# Mutations in a minibinder against a PLAT domain-containing protein

Target, from a Limisphaerales bacterium (possibly one domain of the protein): MAKLRKLKLSLKTGSEPFSGTDAHLYLVMVGPNAERVYRVPTKPGDLEVGKLDIYPAECPDGPEPEDIVSVLLINGMDGNNPAWRILWARLEAVDASGRSWLLADAMIERWLDSTDARAPLAFVPLRRPFAQLEVEDVVGPPVCQLTLIQ

Starting minibinder, 93 residues: MKEMIKIAEKFLDINEDDDIDEYIDDVNKLLKLLGEIKNKVQRRFIRYVLKKLYKLLKKESITDNDWKEIRGYARVIILLLKFIDNFKEFLKQ

A model of the two together, with the target as the first chain:
Amino acid sequence: MAKLRKLKLSLKTGSEPFSGTDAHLYLVMVGPNAERVYRVPTKPGDLEVGKLDIYPAECPDGPEPEDIVSVLLINGMDGNNPAWRILWARLEAVDASGRSWLLADAMIERWLDSTDARAPLAFVPLRRPFAQLEVEDVVGPPVCQLTLIQ
Amino acid sequence: MKEMIKIAEKFLDINEDDDIDEYIDDVNKLLKLLGEIKNKVQRRFIRYVLKKLYKLLKKESITDNDWKEIRGYARVIILLLKFIDNFKEFLKQ
């Protein structure tokens, strides 16, 4: 398959009080021979309670879809209010042939934090098999059945 | 923690010619050493990946895609362990 060229990450912050974060976030794609780290380009006002934020990212030397074994979100635990509750994530990609893929669309429902009862990272459950998509704007999460891997 | 990382790093060079039983023994060693990790969520994440790795290594016929998954899960374990180790170093300051 062609290498991925672009990513679009959609993150829904939980609605519980203090679910938001001002920390930097990282998306990590792990394959058999390498991991790839993408800093999520957050802006002031992003990742607030109940908010949906959408992040396109260039991926010019991205993996082939078949070389994606695992995807993680990492909370850098910086900033003033670093703890974050993620509700769900959606990960879309465009490969070098122009095909669009749905790699993940899953409920996560975890606090990403450094306290003893939490961890500052979570797996993003991957959709297997990856679905080919028409390219379009995403306004909200698709209606789908979730499988939690955690 | 250094011992766990050292064991996990052996998996980066795994190939079909290696003695699979040695790697299965290493997974069991890592599972036993998880008690050194006090954070229960972090233990659960690493245990989850270790069990996936164990299941793949126990297959009677390991496919090319399975080898990719084995190496990928090994990288995940190493990443998680190094992250935990760095966090502990930060707390020592």

The site combined target strand residues, including V30, V69, I74, L121 and F123, with loops around P32, E66–D67 and T115–P120. The binder met it mainly through helices 3 and 4.

All structures and changes in binding described here were predicted, not measured. Each design was made from the best one so far, called the working design, and compared with it.

## Y73H

Binder Y73, in helix 4, rested against target V69. With histidine there, predicted binding was essentially unchanged, and the mutation was not kept. H73 still packed on V69, suggesting that a smaller ring could serve the same purpose.

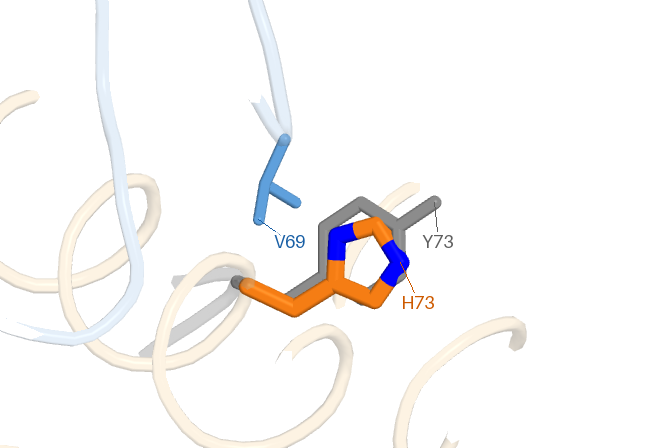
Y73H beside target V69, with the old side chain in gray, the new one in orange and the target in blue. Here and below, any dashes link polar atoms that lie close in one sampled model; the text counts only contacts that most of the models share.

## K68N

Binder K68, in helix 4, lay against target P32 and formed salt bridges with target E66 and D67. Asparagine was computed to be highly unfavorable and was dropped. The binder could no longer be placed with confidence, plausibly because a short, neutral side chain could not pair with the acidic loop.

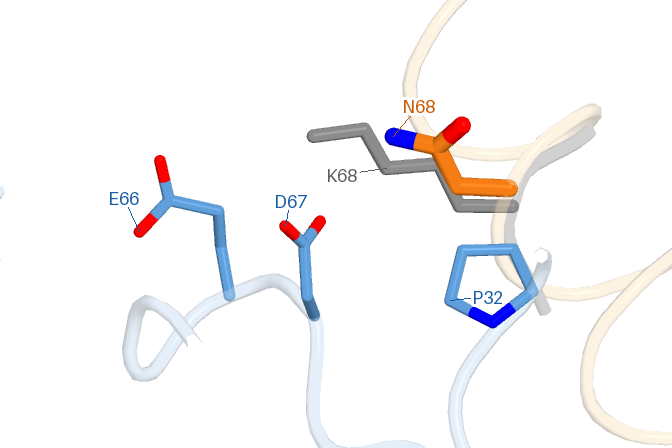
K68N with target P32, E66 and D67.

## K68V

The same lysine, with its contacts to target P32, E66 and D67, was changed to valine. Predicted binding was weaker, so K68 stayed. The binder adopted a different pose, with V68 against target R39. Both replacements suggested that the lysine's charge and reach helped orient the binder.

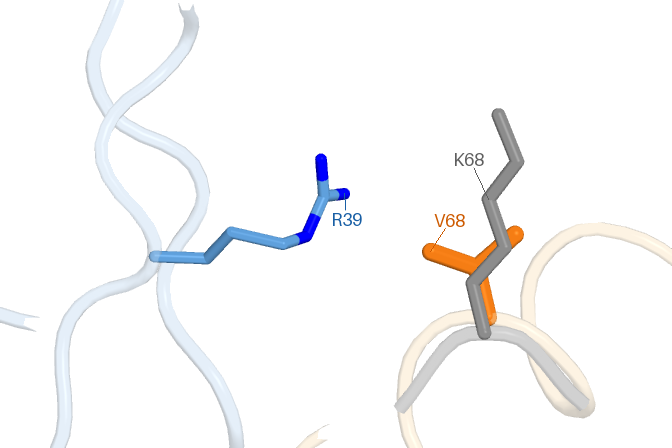
K68V near target R39, with the old binder laid onto the new pose.

## G72A

Binder G72, in helix 4, only grazed target V30, G31, P32 and V69. The alanine design was far less likely to bind, by the model, and was set aside. The added methyl group packed against target G31, P32 and V69. It may have crowded a close approach, though the contacts alone did not explain so large a loss.

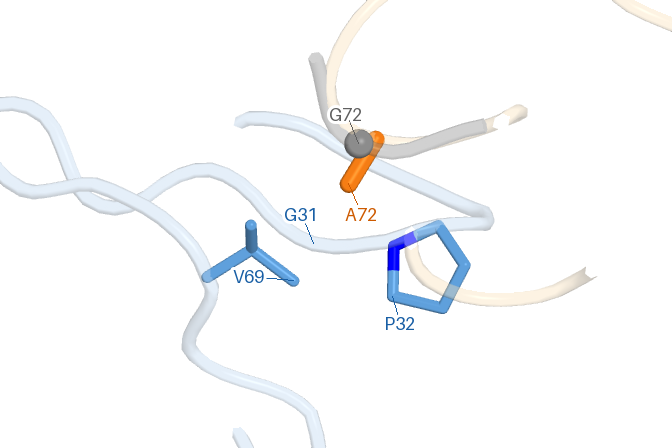
G72A facing target G31, P32 and V69.

## R75L

Binder R75, in helix 4, hydrogen-bonded to the target backbone at P32 and N33, lay along N33 and A34, and formed a salt bridge with E35. Leucine greatly reduced predicted binding and was not kept. No reliable pose emerged, probably because a hydrocarbon side chain could supply neither the hydrogen bonds nor the charge.

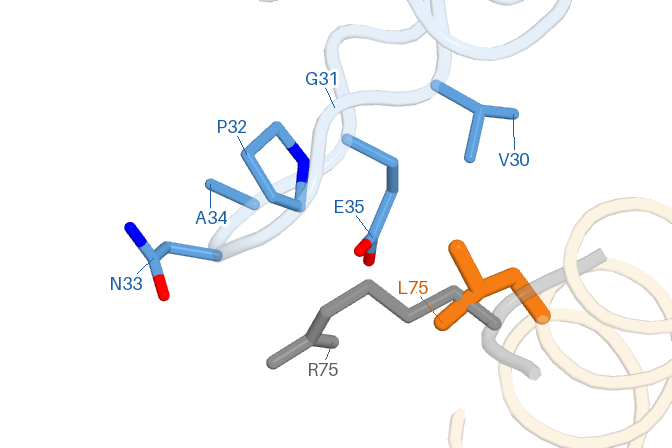
R75L along the target stretch from V30 to E35.

## V76T

Binder V76, in helix 4, sat against target V30 and F123. Threonine improved predicted binding, and this became the working design. T76 packed against target S70 and F123 and hydrogen-bonded to S70, while binder L80 also reached F123. The likely advantage was a hydroxyl to partner the serine, on a side chain of nearly the same shape.

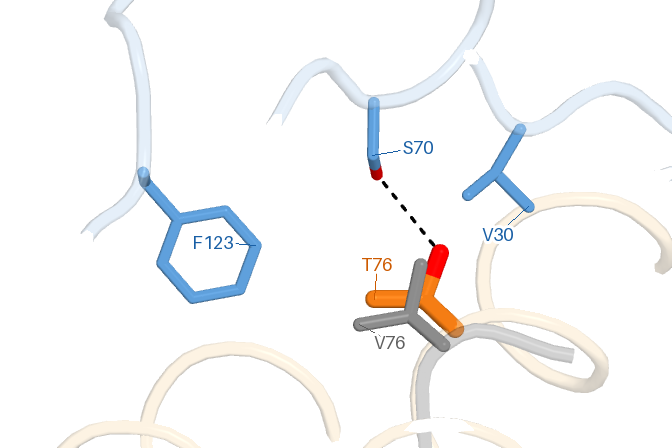
V76T among target V30, S70 and F123.

## E36K/F45Q

Binder E36, in helix 2, had no consistent target contact, while F45, in helix 3, packed against target R110, L121, A122 and F123. The pair outperformed the working design in silico, and both mutations were carried forward.

K36 also lacked a steady partner. Q45 stayed against target F123 and hydrogen-bonded to the L121 backbone, although binder L80 lost its F123 contact. The new bond may have helped, as may the charge reversal, but their effects were not separated.

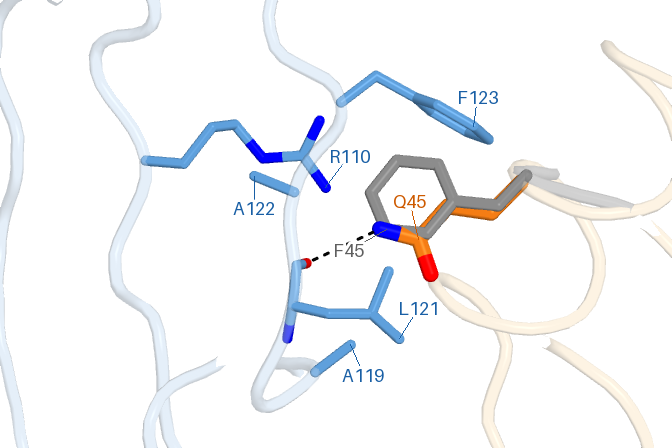
F45Q with target R110, A119, L121, A122 and F123.

## Y73N

Binder Y73, which leaned on target V69, was replaced with asparagine. Predicted binding stayed about level, and tyrosine was retained. N73 only brushed target V69 and S70, so the ring's packing apparently contributed little.

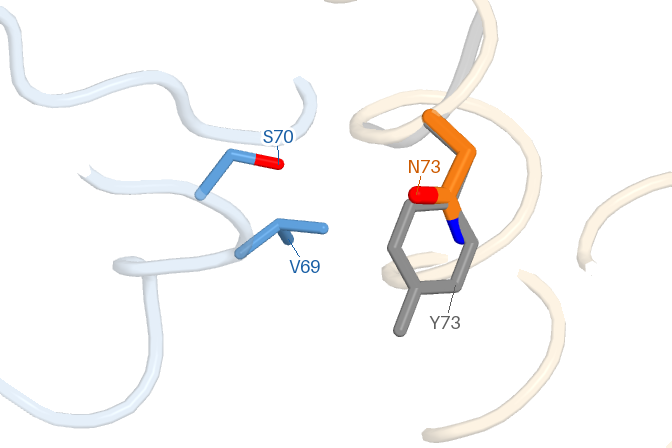
Y73N near target V69 and S70.

## G72D

Aspartate replaced binder G72, which had lightly touched target V30, G31, P32 and V69. The design underperformed in silico and was dropped. D72 met target G31, P32 and V69 and hydrogen-bonded to the N33 backbone. However, target P32 lost its packing with binder K68 and R71 and its backbone bond to R75, which probably outweighed the gains.

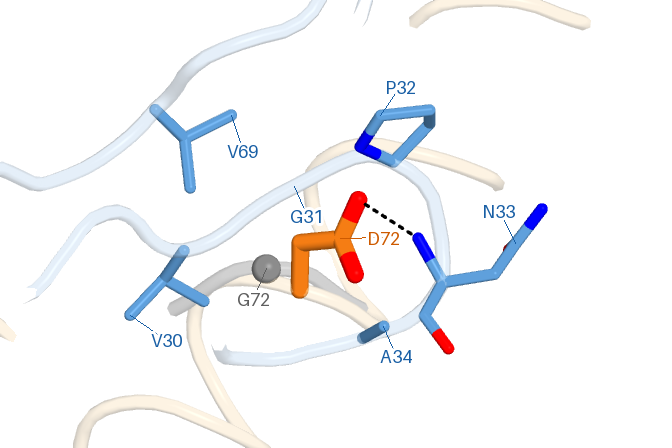
G72D with target V30 through A34 and V69.

## K40Q/E69P

Binder K40, in helix 3, made only glancing contact with target D116, as did binder E69, in helix 4, with target V69. The pair was computed to be roughly neutral and was not adopted. Both new residues remained peripheral, and binder T76 lost contact with target F123. Proline often disrupts helices, but may have been tolerated this early in helix 4.

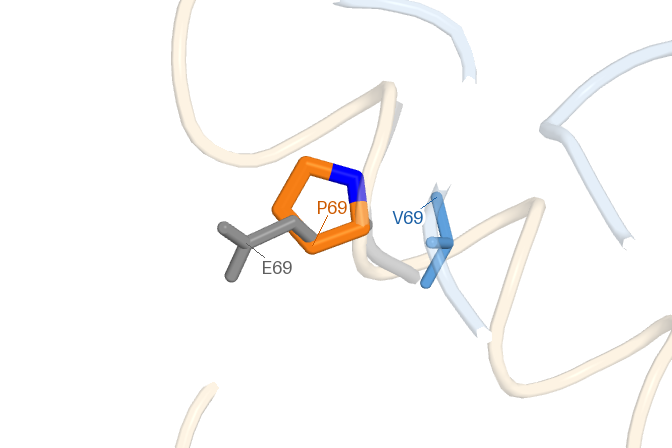
Binder E69P beside target V69.

## Q45R/F87K

Binder Q45 bonded to the target's L121 backbone and touched F123, while binder F87, in helix 5, covered target G76, M77 and P120. Predicted binding was about the same, so the working design stood.

R45 kept the backbone bond and packed along target L121–F123, but lay near the like charge of target R110. K87 traded the ring's packing for a hydrogen bond to the target's G76 backbone. Binder Q42 gained contact with target A119, and binder R75 with target V30 and E35. Gains and costs may have cancelled.

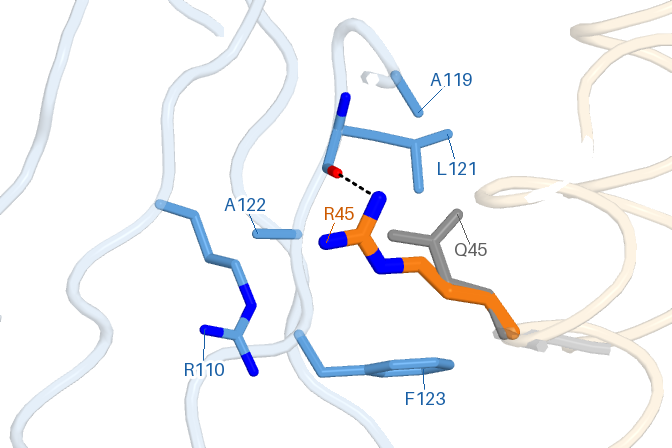
Q45R with target R110, A119, L121, A122 and F123.

## N39H

Binder N39, in a loop, hydrogen-bonded to the target backbone at T115, D116 and R118. Histidine performed comparably in silico and was not carried forward. It kept the bonds to T115 and R118 and packed against target D116, R118 and A119, perhaps offsetting the missing bond. Binder R75 gained contact with target V30 but lost its bond to N33.

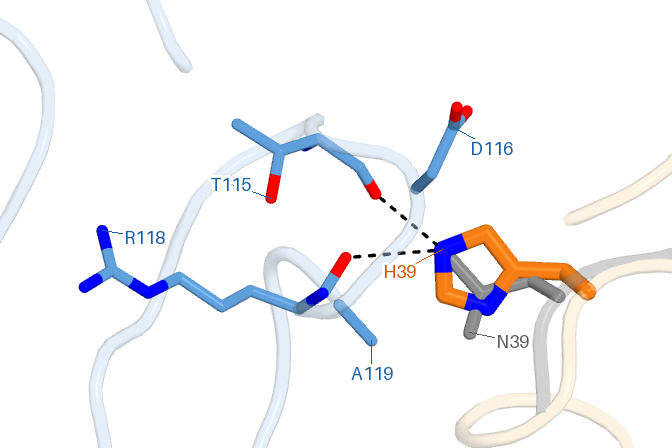
N39H against target T115, D116, R118 and A119.

## G72L

Binder G72, just within reach of target V30, G31, P32 and V69, was changed to leucine. Predicted binding was much weaker, and glycine stayed. L72 contacted target G31, P32, D67 and V69. Binder R75 gained packing on target P32, but binder K68 and R71 lost theirs, as with aspartate. A larger side chain seemed to displace its neighbors from this loop.

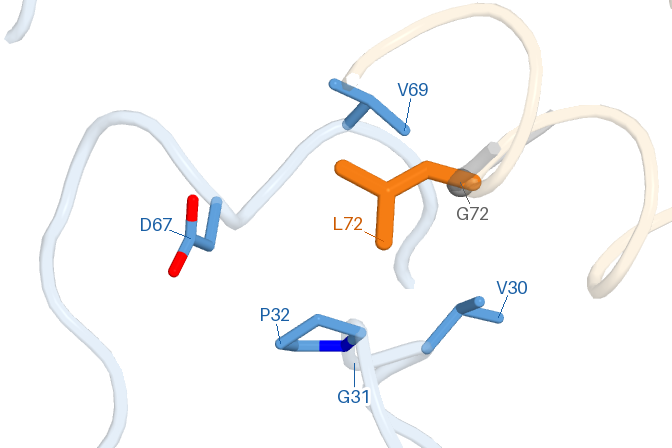
G72L among target V30, G31, P32, D67 and V69.

## G72A in the E36K/F45Q/V76T background

Alanine again replaced binder G72, which skimmed target V30, G31, P32 and V69. This time predicted binding was essentially unchanged, and the mutation was not kept. A72 packed against target G31, P32 and V69 as before. Binder F90 and K92 gained contacts with target V37 and I149, respectively, while binder K68 lost its salt bridge to target D67. The cost of alanine apparently depended on the rest of the binder.

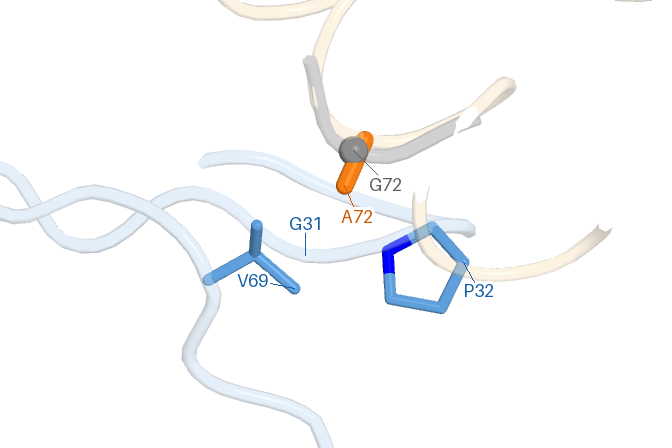
G72A with target G31, P32 and V69.

## L79V

Binder L79, in helix 4, lay against target E35. Valine was computed to be favorable and entered the working design. V79 kept that contact, binder R75 gained packing on target V30 and E35, and binder F90 reached target V37, though binder T76 lost touch with target F123. The shorter side chain may have let the neighboring arginine settle closer to the target.

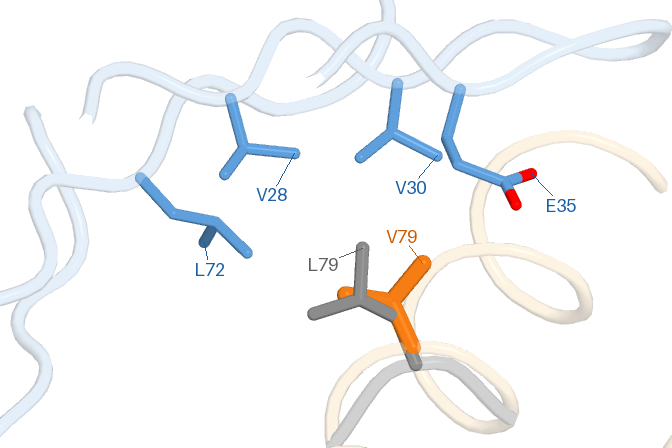
L79V with target V28, V30, E35 and L72.

## T76Q/F83D

Binder T76 packed against and hydrogen-bonded to target S70, while F83, also in helix 4, sat on target I74, P120 and L121. The pair sharply reduced predicted binding and was discarded.

Q76 kept only the hydrogen bond, and D83 only the L121 contact. Binder F87 picked up target I74, but binder R75 lost its packing on target V30 and E35, and binder F90 its backbone bond with target Q150. Putting a charge on a hydrophobic patch was a likely cause, although the longer glutamine could also have contributed.

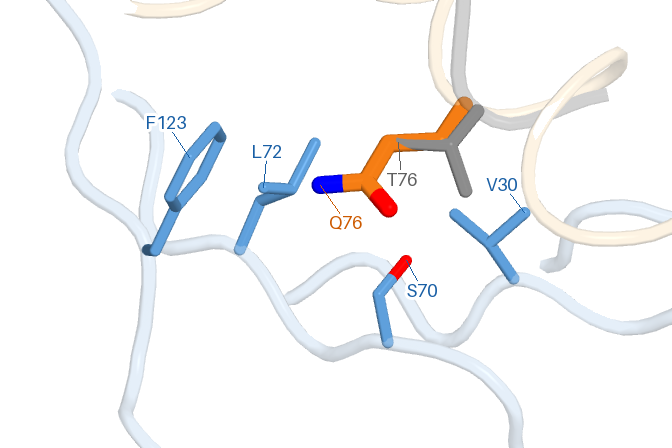
T76Q among target V30, S70, L72 and F123.

## The final design: E36K/F45Q/V76T/L79V

The best design overall: MKEMIKIAEKFLDINEDDDIDEYIDDVNKLLKLLGKIKNKVQRRQIRYVLKKLYKLLKKESITDNDWKEIRGYARTIIVLLKFIDNFKEFLKQ

Its predicted binding was far stronger than that of the starting design, and its interface was modelled with confidence.

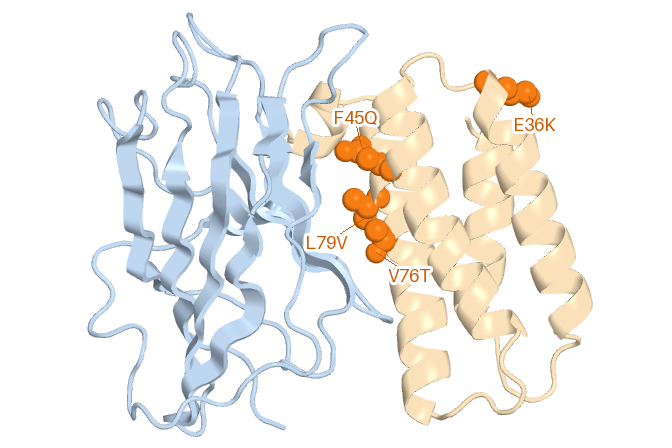
The final complex, with the target in pale blue, the binder in pale orange and the E36K/F45Q/V76T/L79V side chains as orange spheres.

## What the predictions favored

Helix 4 carried much of the interface. The predictions favored long, positive side chains at binder 68 and 75, facing target E66/D67 and E35, along with threonine at 76 to partner target S70 and a compact valine at 79. Glutamine at binder 45 bonded to the target's L121 backbone, though it was introduced only together with K36. Binder positions 39 and 73 tolerated the replacements tried.

Hydrophobic packing came from binder Y48 and V49 on target F123, binder L80 and F83 around target L121, and binder F87, F90 and L91 in helix 5. None of these was mutated alone.

The predictions argued against shorter, neutral residues at binder 68 or 75, and against T76Q/F83D. Glycine was safest at binder 72: alanine was at best neutral, and larger residues made their own contacts at the expense of their neighbors' hold on target P32.